Client: The target is a DUF488 domain-containing protein from Bacilli, with this sequence: MAIKVKRIYDDKAEDDGVRVLVDRVWPRGISKENANLDEWLKNIGPTKELREWFNHDADKFEDFKKKYIKELENNDEQNEELKTLEGMVKDARKDVIILFGAKDEKHNQAVVLQSYLKDQGYK

The starting binder is a nanobody, numbered sequentially along its chain: EVQLVESGGGLVQPGRSLTLSCAASGFTSDISTSGWYRQAPGKQRELVAAINRFVIIYADSVKGRFTISRDNAKNSIYLQMNSLRPEDTALYYCAAEDREDLGKRYWGQGTQVTVSS

Co-folded model of the target and the binder:
């Protein structure tokens, strides 16, 4: 069992495990039917203010990571969704695929969540 | 029309047990994530327990005392509450999502639980 990150627009692999979207706003250009989601944890996503400040700026990513983790730990709704994701990863018998919509596959909230979970001891 | 109807609340003494039930109707497909939330006067609503086909989670304050379960055949969600304490006093809400409409959460009207001598 592994924690993987993947663009929602990439094709579903036959052996994709649990597919979880972590965008707060539904990604453009894909229907819920075609997304093949197991869960949508929309409230785990960064706040509107943080997303607007980040604006997909790779130079801001290290600061974004720190700010986002602070949100996850201090905002009750985001923390509840984080606990749900942690539980799904802890008890999963299959891979957990964290899905995101952003074009930048290296600088987004899904990568932060994957790193955070791995730092907590999940694989 | 989607409806969630809670029942089983009431006034009980500390240390006693209650079972809350939530009857779900009108969902177009299977219920995905569902759960119980509670709100005490003057406080924010908080998660008590959530269940989906992958995971069950509990708030730290209720672990070991409360058990969530789901009967998919009856479209019902249950909360077994043991060793009740005065701080468990709250209005308890059932919530559920439709698997075919992920991201939209439906809520019941709530059932009052009061734990007092």

Consultant: All the structures and binding outcomes here are a model's predictions about the interface, not measurements.

Client: What does the first round's substitution, D101N in the binder's CDR3, do?

Consultant: Predicted affinity stays about level, so the starting design remains the baseline. A salt bridge with target K32 becomes a hydrogen bond to the same lysine, suggesting that a neutral polar partner serves about as well as a charged one.

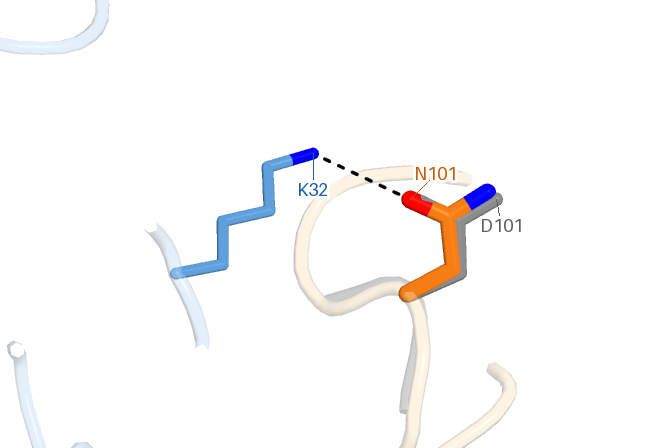
D101N beside target K32, with the old side chain in gray, the new one in orange and the target residue in blue. Each close-up shows one of several predicted models, with close polar atoms joined by dashes; the text follows the consensus of the predictions, so the two can differ.

Client: And D101K together with its neighbor L102V?

Consultant: Predicted affinity falls. In the baseline, D101 pairs with target K32 and L102 rests against target L37 and E39; the variant cannot be placed reliably. Repulsion between lysines or valine's shorter reach could be responsible, but this round cannot separate them.

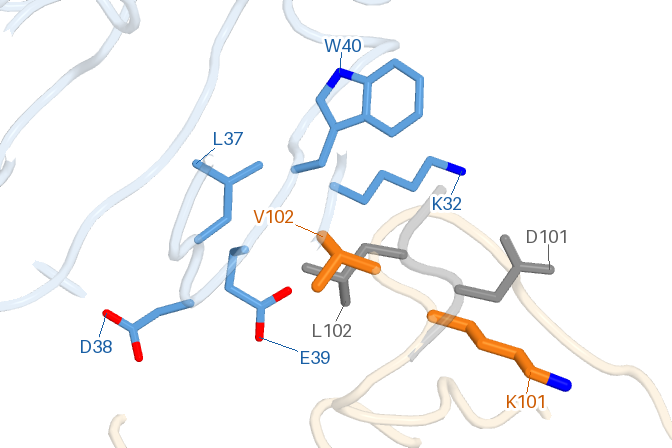
D101K and L102V, with target K32, L37, D38, E39 and W40.

Client: What about R53T in CDR2?

Consultant: That lowers predicted affinity. R53 forms a salt bridge with target D38, and without it the model finds no convincing binding arrangement. Threonine probably lacks both the charge and the length to engage that aspartate.

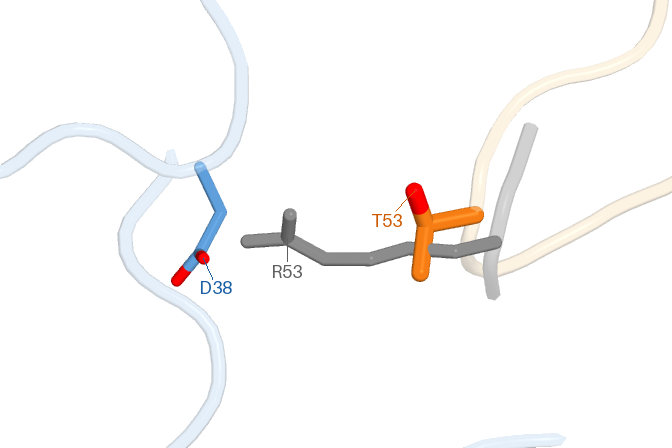
R53T near target D38.

Client: How does V55T, in the same loop, fare?

Consultant: Predicted affinity rises sharply, and this becomes the baseline. Valine lies against G87 and M88 on a target helix. Threonine keeps that packing, adds contact with target D91, and hydrogen bonds to D91 and the G87 backbone. It is nearly valine's shape, so its hydroxyl seems to gain polar partners without spoiling the fit.

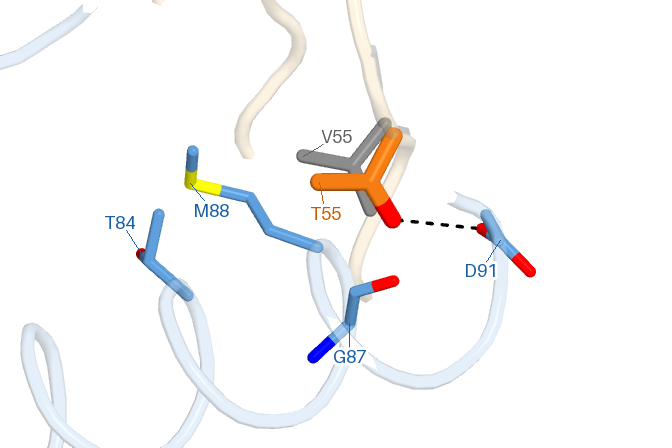
V55T with target T84, G87, M88 and D91.

Client: What happens with E97S in CDR3?

Consultant: There is a steep fall in predicted affinity. E97 has no persistent target contact in this baseline, and the variant's placement is uncertain, so the contacts don't explain it. The glutamate might help shape its own loop.

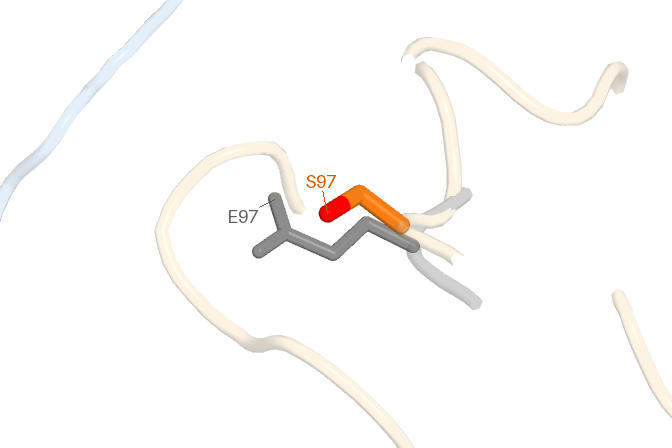
E97S, with no target residue close enough to be drawn.

Client: And L102E, further along that loop?

Consultant: Predicted affinity falls a long way. The leucine nestles against target L37, E39 and W40 while its backbone hydrogen bonds to target K32. No dependable pose emerges for the variant, but glutamate would plausibly sacrifice hydrophobic packing and bring negative charge to an already acidic loop.

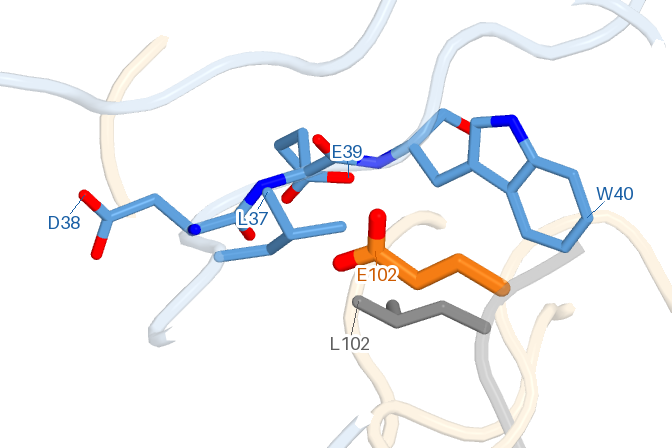
L102E laid onto the earlier design's pose, with target L37, D38, E39 and W40.

Client: What comes of pairing I31L and T33K in CDR1?

Consultant: Predicted affinity rises, and both join the baseline. Position 31 makes no lasting target contact either way. Position 33 trades a hydrogen bond to target E39 for salt bridges with target E80 and E81, plus packing and a hydrogen bond with T84. Binder N52 now hydrogen bonds to E39. A lysine reaching the acidic helix is an appealing explanation, though neither substitution is tested alone.

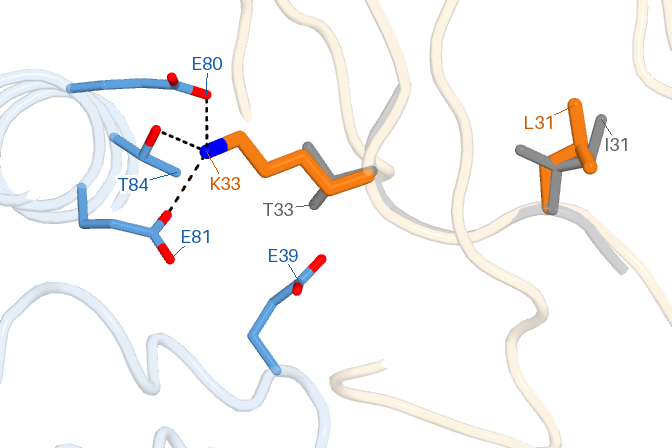
I31L and T33K, with target E39, E80, E81 and T84.

Client: How about T55V with R105K in CDR3?

Consultant: Predicted affinity drops heavily. Valine still touches target G87 and M88 but gives up the hydrogen bonds to G87 and D91. Meanwhile, R105's salt bridge with target E80 dwindles to a glancing contact. The earlier V55T result suggests that the missing hydroxyl matters, while the share due to R105K is unknown.

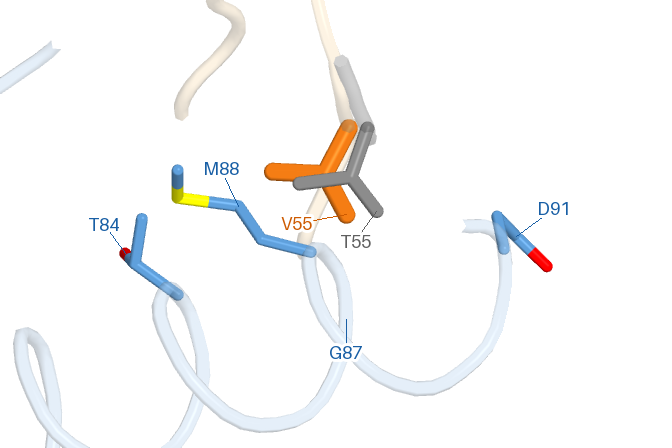
T55V with target T84, G87, M88 and D91.

Client: And N52M in CDR2 combined with R105H?

Consultant: The pair brings a large fall in predicted affinity. Methionine loses the hydrogen bond to target E39 and spreads onto T84 and M88, while histidine loses the salt bridge with target E80. The binder shifts: its K33, Y37 and L47 give up interactions with E80, and its R45, D60 and K63 pair with target E80, K90 and D91, respectively. These new salt bridges apparently do not compensate.

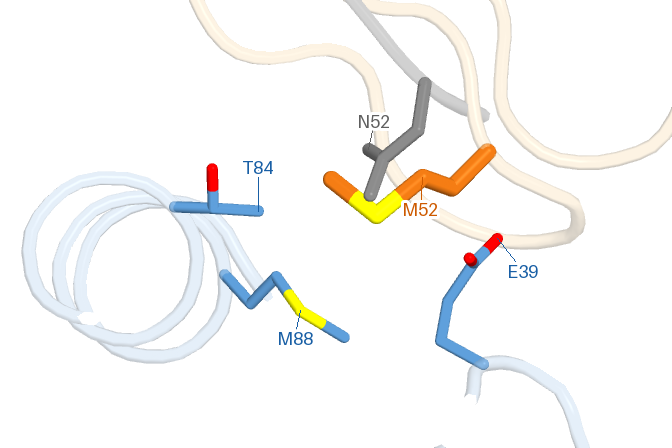
N52M with target E39, T84 and M88.

Client: What does I56L in CDR2 do?

Consultant: Predicted affinity falls. Isoleucine only grazes target D91, and leucine has no stable contact. Elsewhere, binder N52 lets go of target E39, and binder K33 swaps its salt bridge with target E80 for a hydrogen bond to the W40 backbone. The effect may be indirect, through the way CDR2 sits.

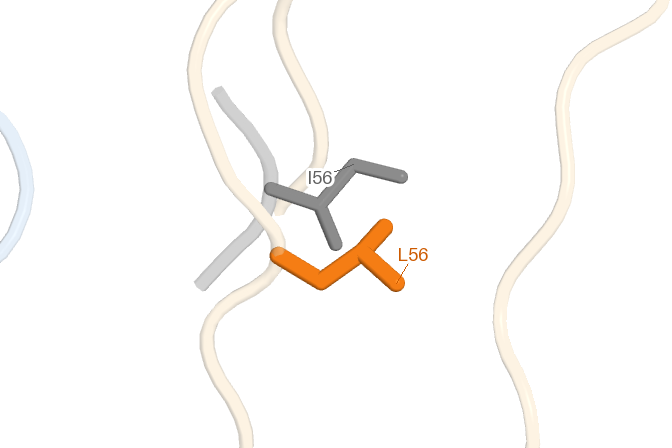
I56L, with no target residue near enough to show.

Client: What about N52H alongside T55S?

Consultant: Predicted affinity falls markedly. Histidine preserves the hydrogen bond to target E39 and also reaches M88. Serine retains only packing against target G87, with threonine's hydrogen bonds gone. Threonine's methyl group may help aim its hydroxyl, although the bulkier histidine could also be disturbing the loop.

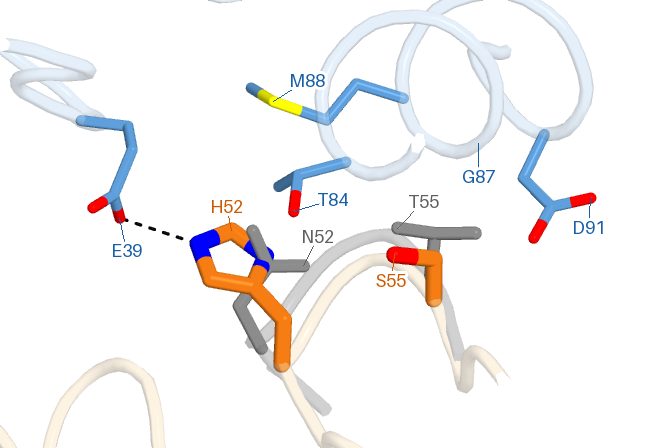
N52H and T55S, with target E39, T84, G87, M88 and D91.

Client: And T55A by itself?

Consultant: It sends predicted affinity far down. Alanine merely brushes target K83, T84 and G87, and has no hydroxyl to offer G87 or D91. Binder N52 also loses target E39, so shrinking this side chain seems to unsettle its surroundings too.

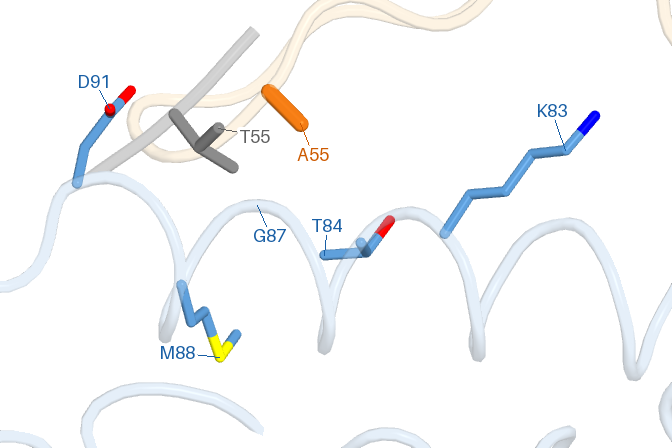
T55A with target K83, T84, G87, M88 and D91.

Client: How does S32T in CDR1 turn out?

Consultant: Predicted affinity goes down. Threonine gains a hydrogen bond to target E39, which serine hardly reaches, but binder N52 loses its hold on that glutamate, and binder K33 loses its salt bridge with target E80. The new bond may simply displace a more useful one.

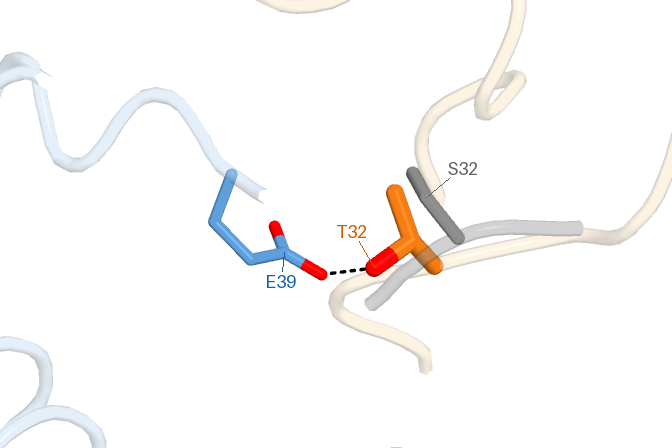
S32T beside target E39.

Client: What is the result of T55F?

Consultant: A sharp fall in predicted affinity. The ring settles on target T84 and M88 but cannot replace the hydrogen bonds to G87 and D91. Binder F54 loses contact with M88, and binder L47 and N52 lose packing too. The site probably has too little room for another aromatic ring.

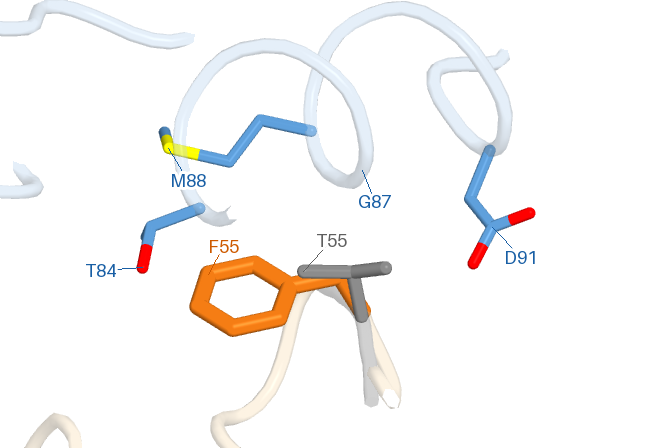
T55F with target T84, G87, M88 and D91.

Client: And I56N, next door?

Consultant: Here predicted affinity falls steeply. A faint contact with target D91 disappears, and binder K33 turns from target E80 toward E39 and W40. Those changes hardly account for so large a loss. Since leucine also falls short, isoleucine's hydrophobicity and branching may both support the loop.

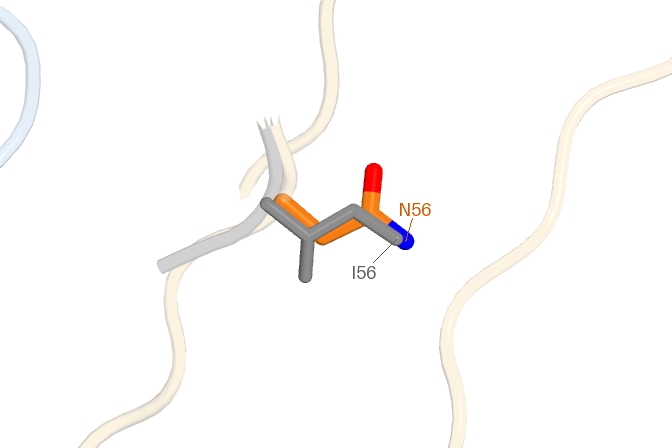
I56N, with no target residue within drawing range.

Client: What does S32G give?

Consultant: Predicted affinity rises, making this the baseline. Serine's marginal contact with target E39 goes, as does binder K33's salt bridge with target E80, so the contacts don't explain the gain. Given the threonine result, less bulk or more backbone freedom may suit this position. It also cautions against blaming earlier falls on that salt bridge alone.

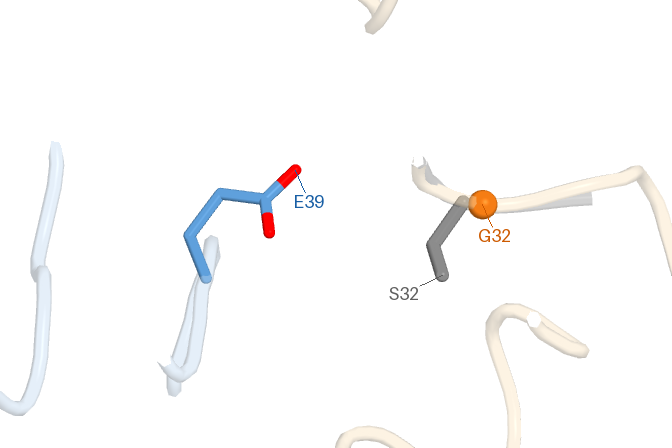
S32G near target E39.

Client: How about N52Y?

Consultant: Predicted affinity takes a large drop. Tyrosine keeps a hydrogen bond to target E39, adds one to the D38 backbone, and reaches T84 and M88. However, binder F54 loses its packing against target V18, D38 and M88. The tyrosine likely crowds it out, at a cost that new polar contacts from binder K33 and R105 do not repay.

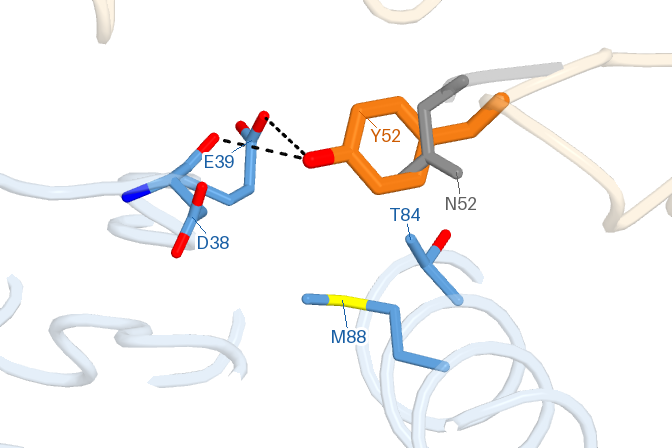
N52Y with target D38, E39, T84 and M88.

Client: And F54Y together with T55A?

Consultant: Predicted affinity falls. The ring at 54 leaves target V18 and D38 for E39, T84 and G87, keeping M88, while alanine forfeits the hydrogen bonds to G87 and D91. Binder K33 pairs with E39 as binder N52 loses its hydrogen bond there, and binder I57 leaves T84. T55A is costly alone on an earlier baseline, so the effect of F54Y itself remains unclear.

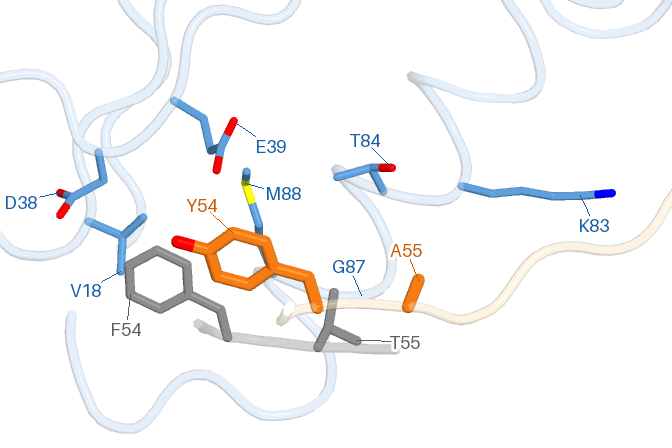
F54Y and T55A, with target V18, D38, E39, K83, T84, G87 and M88.

Client: Which design comes out best overall?

Consultant: The one carrying I31L, S32G, T33K and V55T, whose predicted affinity is far above the start's: EVQLVESGGGLVQPGRSLTLSCAASGFTSDLGKSGWYRQAPGKQRELVAAINRFTIIYADSVKGRFTISRDNAKNSIYLQMNSLRPEDTALYYCAAEDREDLGKRYWGQGTQVTVSS

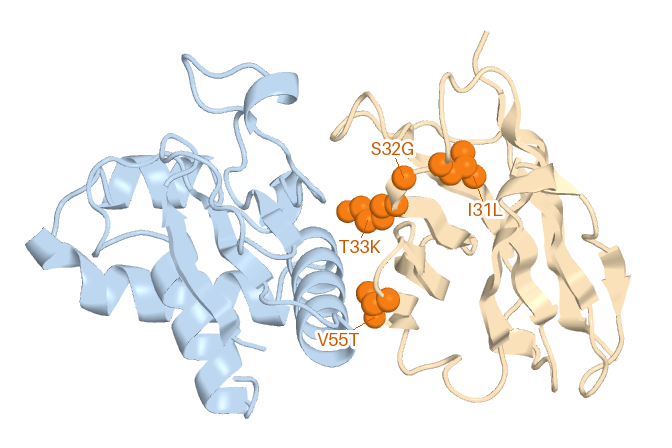
The whole final complex, with the target in pale blue, the binder in pale orange and the side chains that differ from the start as orange spheres.

Client: So what does this target want from a binder?

Consultant: The predictions favor a closely fitted CDR2. The clearest preference is threonine at 55, compact enough to sit on target G87 and M88 while hydrogen bonding to G87 and D91. Around it, they favor a small polar N52 for target E39, a positive R53 for target D38, and a hydrophobic F54 against target V18 and M88. Binder I57 covers target K83 and T84, though it is never varied.

On the acidic part of the helix, the best model pairs binder K33 with target E81 and binder R105 with target E80, where framework Y37 and L47 also rest. In CDR3, the predictions favor a hydrophobic L102 against target L37 and E39, and aspartate or asparagine at 101 facing target K32. In CDR1, they prefer glycine at 32.

They argue against bulk at 52, negative charge at 102, and swapping T55 for valine, alanine or phenylalanine. They also discourage treating binder I56 and E97 as free to change, since replacing either lowers predicted affinity despite their scant contact with the target.